Student: A glutamine stands midway along a target helix, offering a polar amide in a largely hydrophobic site. The target is an HNH endonuclease, and the design is a 63-residue minibinder.

The target sequence is: MNATDDGLEPLGEAPEVPAATVQLAERQTAGITAVRVLHRPTRYEYRGAPQYDCCHACSLMAAPRYVGYPCPTIRAIDEAGA

The starting binder is: MLKELLELVEKLNKVFTKVMKLLIKEFEKAGPKSKDLLEKAKRIFENNQRDYRKVIRLSRKLS

Here is the predicted structure of the unmutated complex.
């Protein structure tokens, strides 16, 4: 054992690698979830509204056009199995 | 176990990068009105790729 207490194989016992991996997975999951919430299916109930589910975020960005659900973003998430 | 966690992150990274590339393309088409969102999306994408490469590099040192 050397003079530093972290000399036993810090890289092989580096707890920051599993923790960093967990943090990255959590951040990616939260981001994908937030995208799903933003791009949620929405049915508008006013006269003349589309009679199909619309993507909330895409329809806001494309206004006055409506974008049907599932939008390309949601389809990409679904195709990757998330 | 670290191996299973790395496999999960690899799968999540594929989804995340595909979604971010789509969002960036949409913001680029929207033009100047989305400039702030475009810059944020690019920064998020780049930070994710940097962190992903770091995790992969560190995991290879353990093998």
């Amino acid at each position: 054992m050397n003079a530093t207490d972290d000399g036993l194989e810090p890289l092989g016992e580096a707890p920051e690698v599993p923790a960093a991996t967990v943090q990255l997975a959590e951040r990616q999951t939260a981001g994908i979830t937030a995208v799903r919430v933003l791009h949620r299916p929405t049915r508008y109930e006013y006269r003349g509204a589309p009679q199909y589910d619309c993507c909330h975020a895409c329809s806001l960005m494309a206004a006055p056009r409506y974008v049907g659900y599932p939008c390309p973003t949601i389809r990409a998430i679904d195709e990757a199995g998330a | 176990m670290l191996k299973e966690l790395l496999e999960l992150v690899e799968k999540l990274n594929k989804v995340f990068t595909k979604v971010m590339k789509l969002l960036i393309k949409e913001f680029e088409k929207a033009g100047p009105k989305s400039k702030d969102l475009l810059e944020k999306a690019k920064r998020i994408f780049e930070n994710n790729q940097r962190d992903y490469r770091k995790v992969i590099r560190l995991s290879r040192k353990l093998s």

How does the binder meet that glutamine?

Tutor: The structures here are computational models, and the binding outcomes are predictions computed from them, not measured. That glutamine is the target's Q28. Binder residues L12 and F16 rest against it, while N13 and N48 hydrogen-bond to it. Around it, the binder's two helices cover mostly nonpolar surface, with salt bridges from binder K18 to target E79 and from binder D51 to target R27.

Student: What does E26Q, in the binder's first helix, do?

Tutor: The modelled interface improves, and this candidate becomes the baseline. E26 only grazes the target's T73, whereas Q26 lies against the target's M61. Glutamine keeps the length of glutamate without its charge, which plausibly suits a nonpolar methionine neighbor.

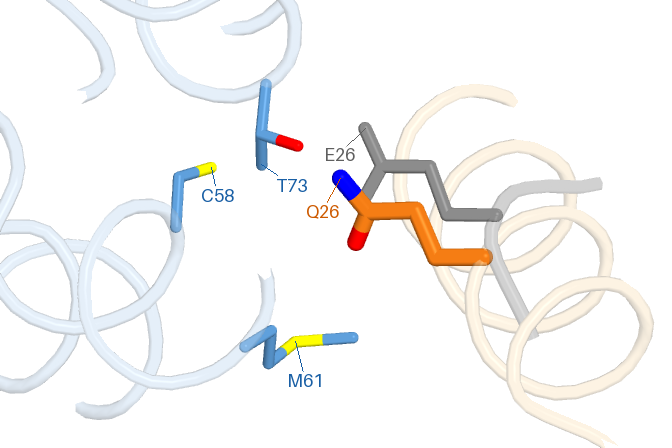
The E26Q swap is shown near target C58, M61 and T73, with the old side chain gray, the new one orange and target residues blue. These views use one predicted model apiece and draw its polar contacts as dashes; the text goes by what most predictions agree on, which may be fewer bonds.

Student: What happens when F27Y/K61R is added?

Tutor: The calculation strongly favors it, so both swaps join E26Q in the baseline. The binder's ring at 27 meets target M61 before and after gaining its hydroxyl. Binder position 61, on the second helix, has no lasting target contact as lysine or arginine. These contacts don't explain the gain, and neither swap can take the credit alone.

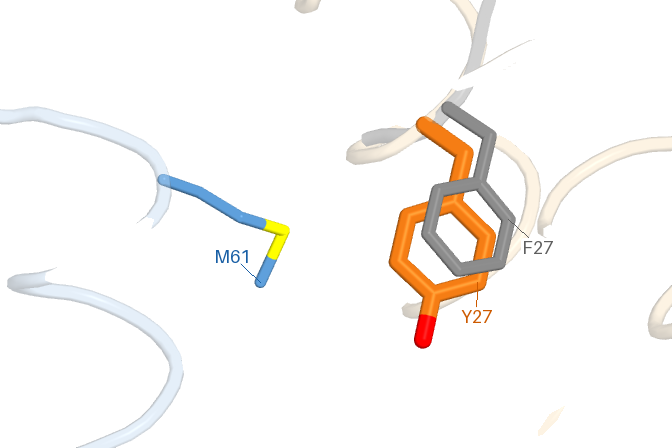
The F27Y swap is shown beside target M61.

Student: How does N13I/L58M fare, with a swap on each helix?

Tutor: It is expected to be a much weaker binder, and the baseline stands. Isoleucine cannot make N13's hydrogen bond to target Q28 and hardly reaches that residue. Binder M58 keeps the leucine's contact with target V17 and adds E16. The lost hydrogen bond is a reasonable suspect, though this pair doesn't isolate it.

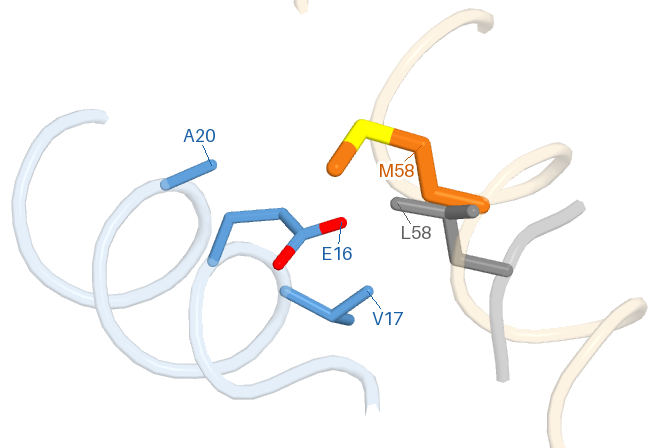
The L58M swap appears with target E16, V17 and A20.

Student: And if L58M has a different partner, as in E10I/L58M?

Tutor: The prediction is essentially unchanged, so neither swap is kept. Binder position 10, on the first helix, makes no consistent target contact either way, and M58 sits on target V17 as leucine does. Methionine seems tolerated there, which points toward N13I as the trouble in the previous candidate.

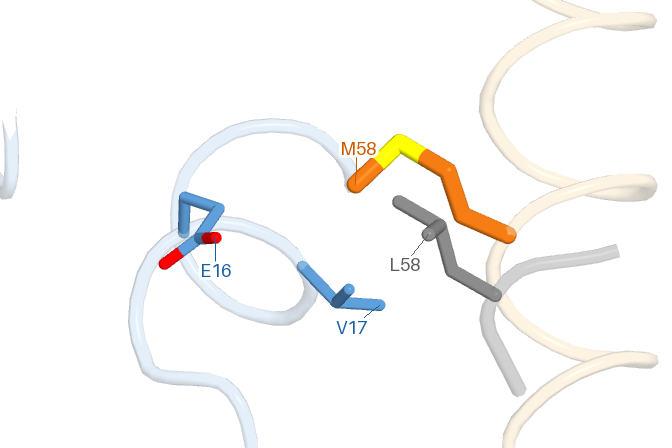
The L58M swap is drawn next to target E16 and V17.

Student: What about F16T, a smaller side chain on the first helix?

Tutor: The calculation has no real preference, and the baseline keeps F16. Threonine still leans on target Q28. Nearby, binder N48 moves its hydrogen bond from target Q28 to R27, the backbone of binder N13 bonds to Q28, and binder K11 bonds to the backbone of target A80. That rearrangement may offset the loss of the ring.

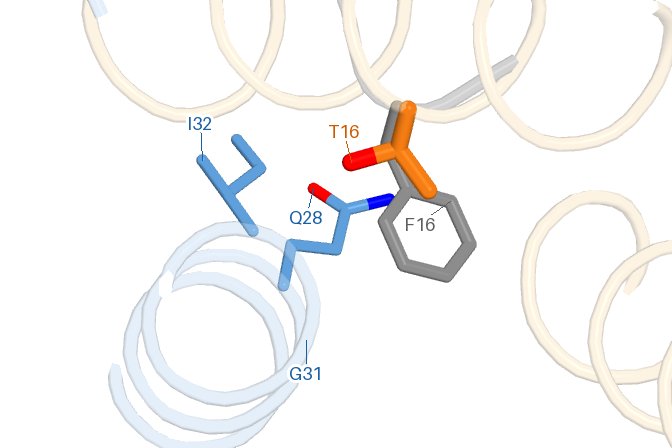
The F16T swap is shown among target Q28, G31 and I32.

Student: How does N13Q/L22T compare, both on the first helix?

Tutor: The modelled interface deteriorates sharply. Yet binder Q13 still hydrogen-bonds to target Q28, and T22 settles against target P72 and T73, where L22 only brushes those residues and A76. The contacts offer no clear cause. A longer amide might strain the geometry, or threonine might weaken the helix, but the two effects can't be separated.

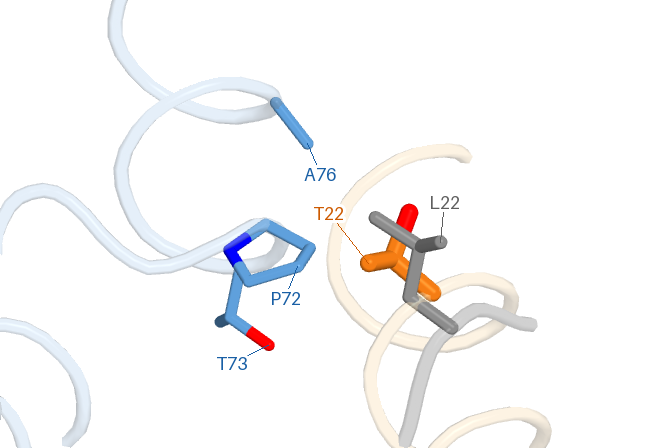
The L22T swap appears beside target P72, T73 and A76.

Student: What is the verdict on F16T/L22I?

Tutor: It comes out about level with the baseline and isn't adopted. Binder I22 skims target P72, T73 and A76 just as leucine does. T16 again rests on target Q28, with binder N48 switching to target R27 and the N13 backbone bonding to Q28. Since F16T alone is neutral too, position 22 appears to accept another aliphatic residue of the same size.

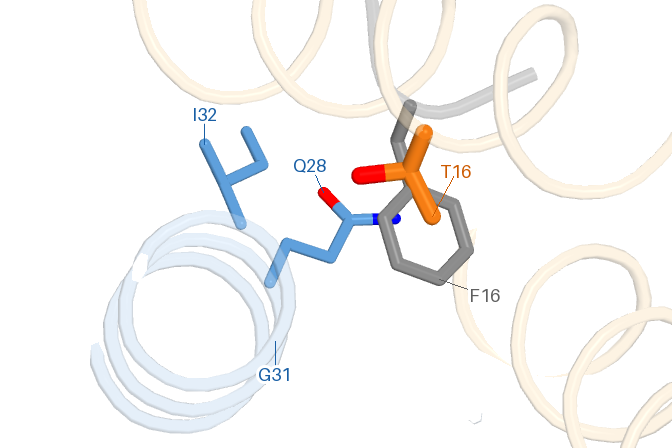
The F16T swap in this candidate is drawn with target Q28, G31 and I32.

Student: One residue along, what does L23M do?

Tutor: It is disfavored by the calculation. Binder L23 lightly touches target V35, H39 and T73, while methionine engages V35 more firmly and gives up the others. Perhaps branched leucine fits the space between them better than a flexible, unbranched chain does.

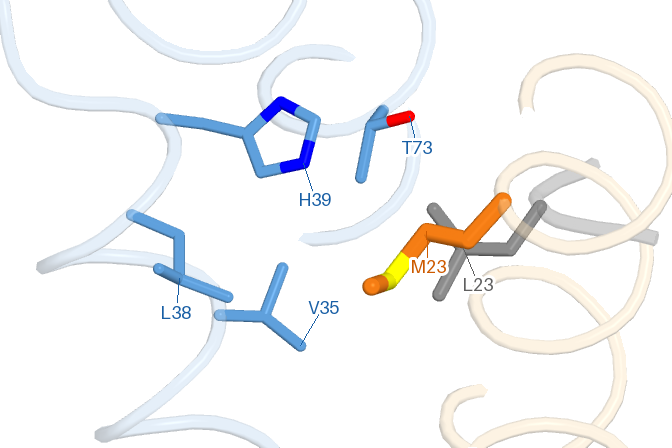
The L23M swap is shown with target V35, L38, H39 and T73.

Student: And L23T at the same position?

Tutor: This candidate is also expected to be a weaker binder, so L23 stays. The shorter, more polar threonine loses the glancing contacts with target V35, H39 and T73 and finds no stable replacement. Together, the two swaps suggest that leucine's shape and reach matter even where its contacts look slight.

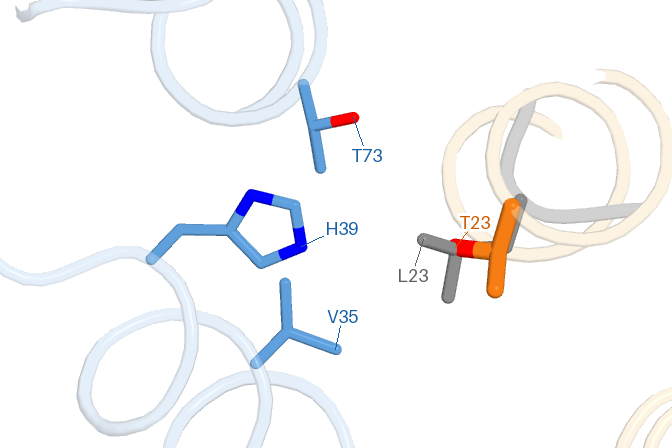
The L23T swap is pictured with target V35, H39 and T73.

Student: What comes of L22Q/Y52W?

Tutor: The calculation heavily disfavors it. Binder Q22 still just skirts target P72, T73 and A76, and W52, on the second helix, covers target L24 as tyrosine does. Elsewhere the fit shifts: binder V9, V15 and K18 lose target A25, I32 and A76, respectively, while binder F16 gains I32 and L23 closes on H39 and T73. The larger ring or the new polar group may reseat the binder, but either could be responsible.

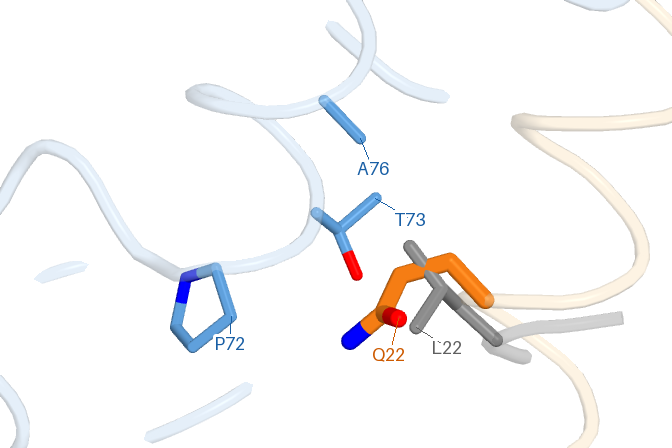
The L22Q swap is displayed near target P72, T73 and A76.

Student: What does E10I do by itself?

Tutor: It makes no appreciable difference to the prediction, and E10 remains. Neither side chain holds a contact with the target, so exchanging charge for a hydrophobic group probably has little to act on. This also supports reading L58M as neutral in E10I/L58M.

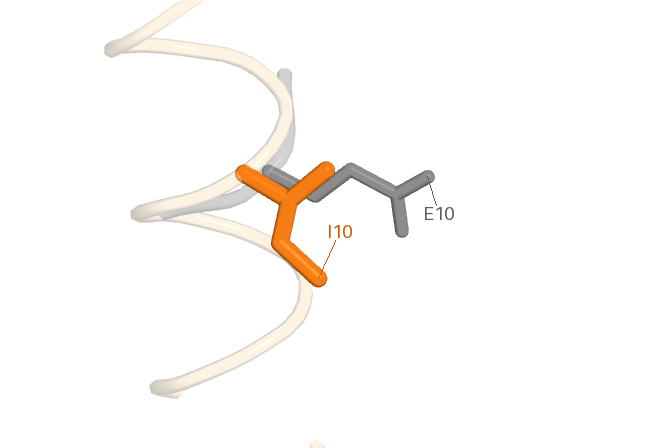
The E10I swap is shown with no target residue close enough to draw.

Student: How about Y27V/Y52E, replacing a tyrosine on each helix?

Tutor: Predicted binding is far weaker. In the baseline, binder Y27 lies on target M61 and Y52 on target L24. This candidate cannot be placed reliably on the target, so its new contacts are unknown. Shrinking one ring to valine and exchanging the other for a charge likely removes useful nonpolar cover, though each swap's share is unclear.

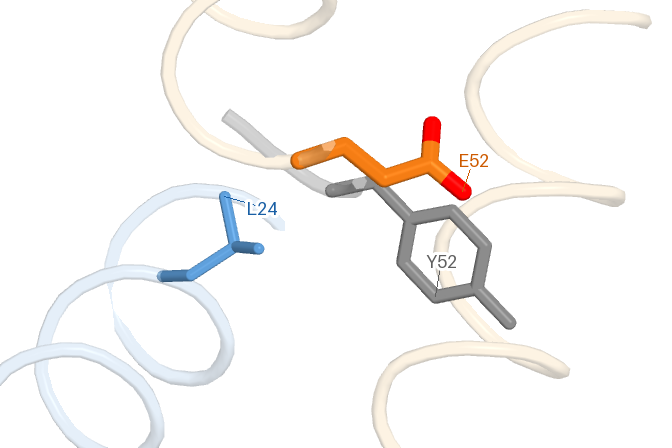
The Y52E swap is drawn alongside target L24.

Student: Back at binder position 26, what does Q26Y give?

Tutor: The modelled interface deteriorates greatly, so glutamine stays. Tyrosine meets target M61 just as glutamine does, and that contact alone doesn't account for the drop. One possibility is that a rigid ring is harder to accommodate here than a slim, flexible amide.

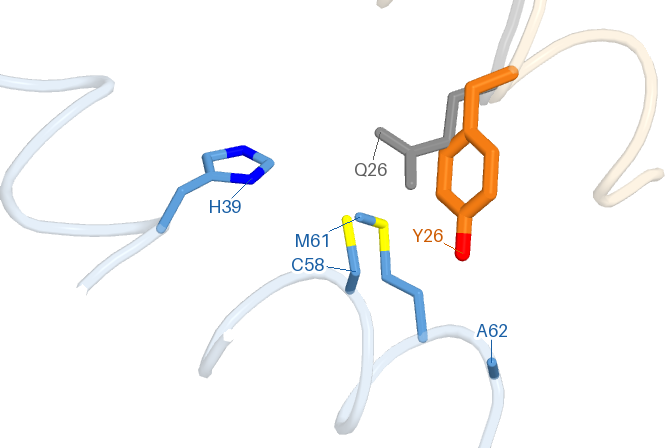
The Q26Y swap appears among target H39, C58, M61 and A62.

Student: What about V15G, in the middle of the first helix?

Tutor: It is strongly disfavored by the calculation. Binder V15 nestles among target I32, I77, A80 and A82, and with glycine no dependable bound arrangement emerges. Glycine has no side chain to fill that hydrophobic patch and also tends to loosen helices. Both may contribute, and here the loss belongs to a single swap.

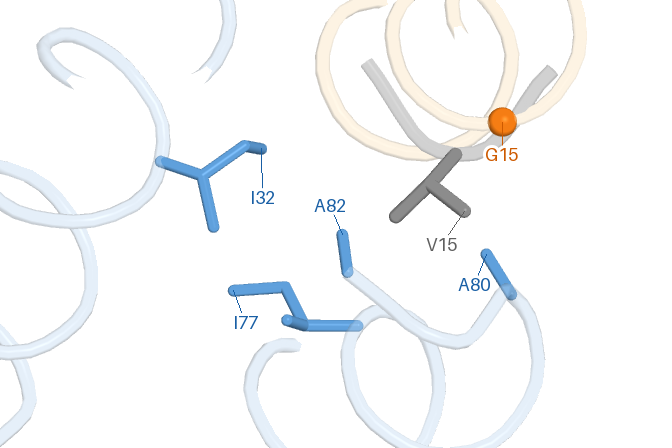
The V15G swap is shown with target I32, I77, A80 and A82.

Student: How is Q26W judged?

Tutor: A much weaker binder is expected. Tryptophan keeps glutamine's contact with target M61 and spreads onto C58 and A62, so touching more of the target need not help. Since glutamate, tyrosine and tryptophan all trail glutamine, this position seems to prefer an uncharged side chain of modest bulk.

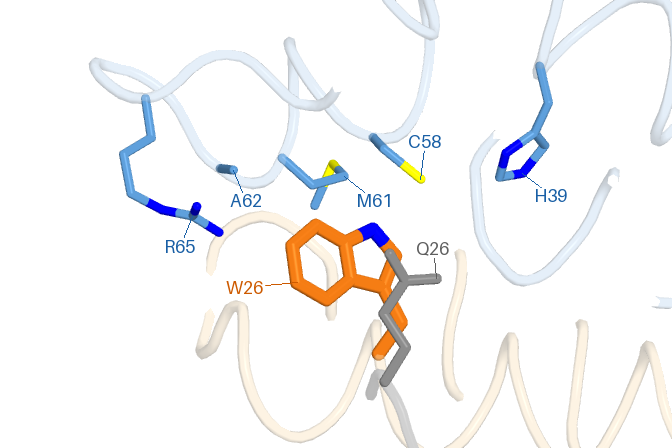
The Q26W swap is pictured near target H39, C58, M61, A62 and R65.

Student: What happens with L22Y alone?

Tutor: The modelled interface deteriorates by a wide margin. Tyrosine presses on target P72 and T73, which leucine only grazes. Meanwhile, binder V19 loses target V35, and binder Q26 loses target M61, which binder A30 now meets. The ring may be levering this stretch of the first helix out of its seat.

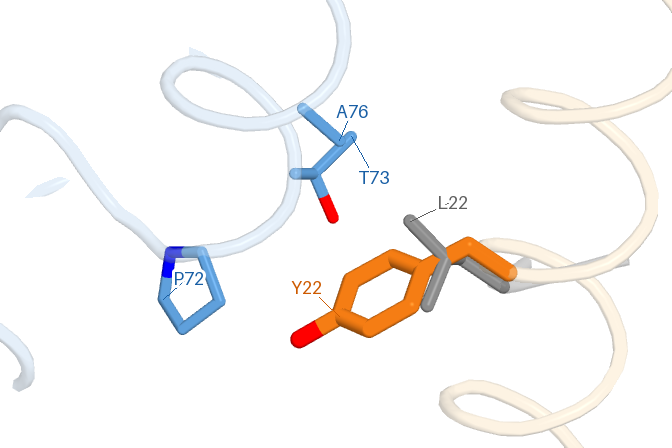
The L22Y swap is drawn beside target P72 and T73.

Student: And E10K/L38K, putting a lysine on each helix?

Tutor: Expected binding stays about the same, and the baseline is retained. Neither binder position keeps in touch with the target, before or after. Even a charge reversal seems tolerated here, presumably because these side chains lie away from the interface.

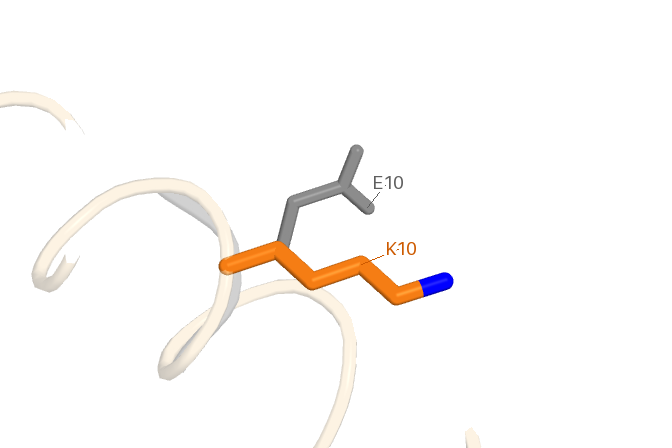
The E10K swap is pictured with no target residue near enough to include.

Student: What does the calculation make of L12E/L22F?

Tutor: It disfavors the pair strongly. Binder L12 lies against target A25 and Q28, but glutamate retains only Q28. F22 bears more firmly than leucine on target P72, T73 and A76. Binder V19 gains target I32, while the salt bridge from binder K18 to target E79 disappears. Burying a charge at 12 could be costly, and so could a ring at 22, given L22Y, so neither takes the blame alone.

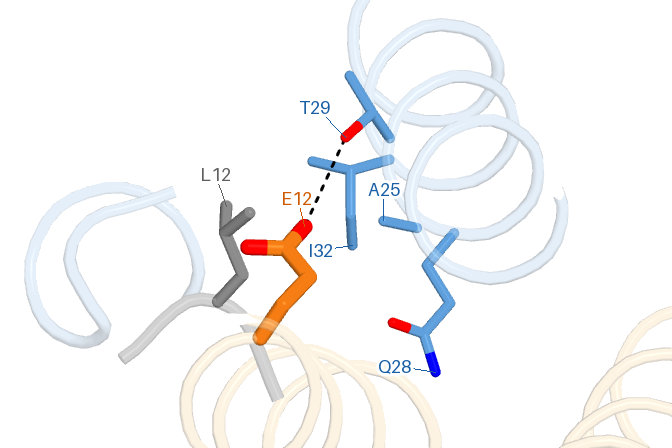
The L12E swap is shown among target A25, Q28, T29 and I32.

Student: What about L62V, near the tip of the second helix?

Tutor: The modelled interface is about as good as before, and L62 is kept. Leucine contacts target V17, whereas valine contacts target A14. This edge of the site seems able to trade one small hydrophobic contact for another.

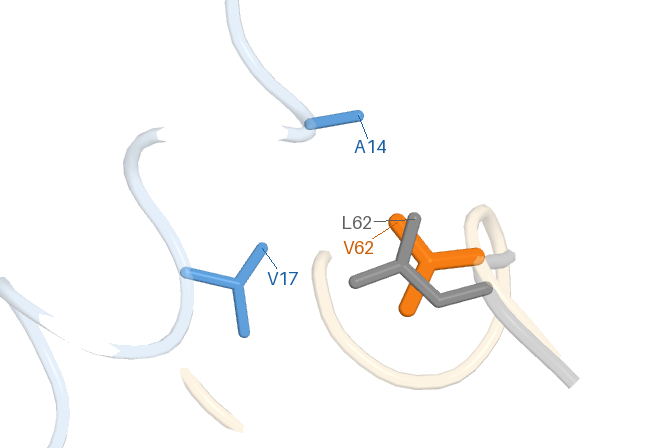
The L62V swap appears with target A14 and V17.

Student: Which design comes out best overall?

Tutor: The candidate carrying E26Q/F27Y/K61R. The calculation favors it greatly over the start, and its interface is predicted with confidence.

Its sequence is: MLKELLELVEKLNKVFTKVMKLLIKQYEKAGPKSKDLLEKAKRIFENNQRDYRKVIRLSRRLS

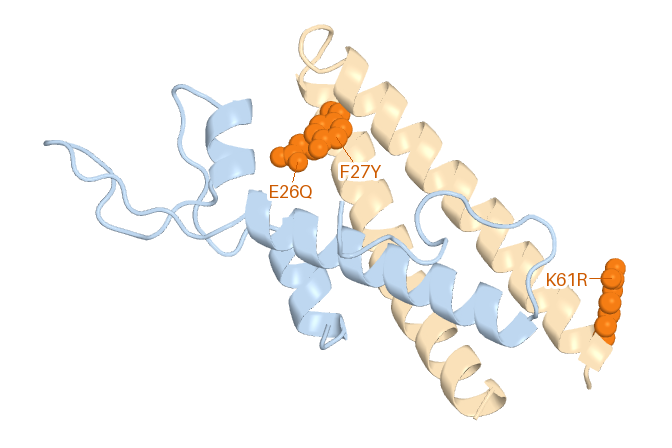
The whole final complex shows the target in pale blue and the binder in pale orange, with the side chains changed by E26Q/F27Y/K61R as orange spheres.

Student: So what does this target want from a binder?

Tutor: The predictions favor a hydrophobic face on the binder's first helix, with V15 filling the patch around target I32 and I77, flanked by L12 and V19. They favor leucine at binder position 23, and leucine or isoleucine at 22. Beside target M61, they prefer neutral Q26 next to an aromatic 27, although Y27's benefit is seen only together with R61.

At target Q28, they appear to favor the short amide of binder N13, while position 16 accepts phenylalanine or threonine. The best candidate also keeps Y52 on target L24 and the salt bridges from K18 and D51, though the evidence for binder positions 12, 13 and 52 comes from paired swaps, and the bridging residues are never varied. Binder positions 10, 38, 58 and 62 look tolerant of the swaps tried.

The predictions argue against glycine at 15, methionine or threonine at 23, and large rings at 22 or 26. More tentatively, they favor keeping negative charge out of binder positions 12 and 52, where the target presents nonpolar side chains.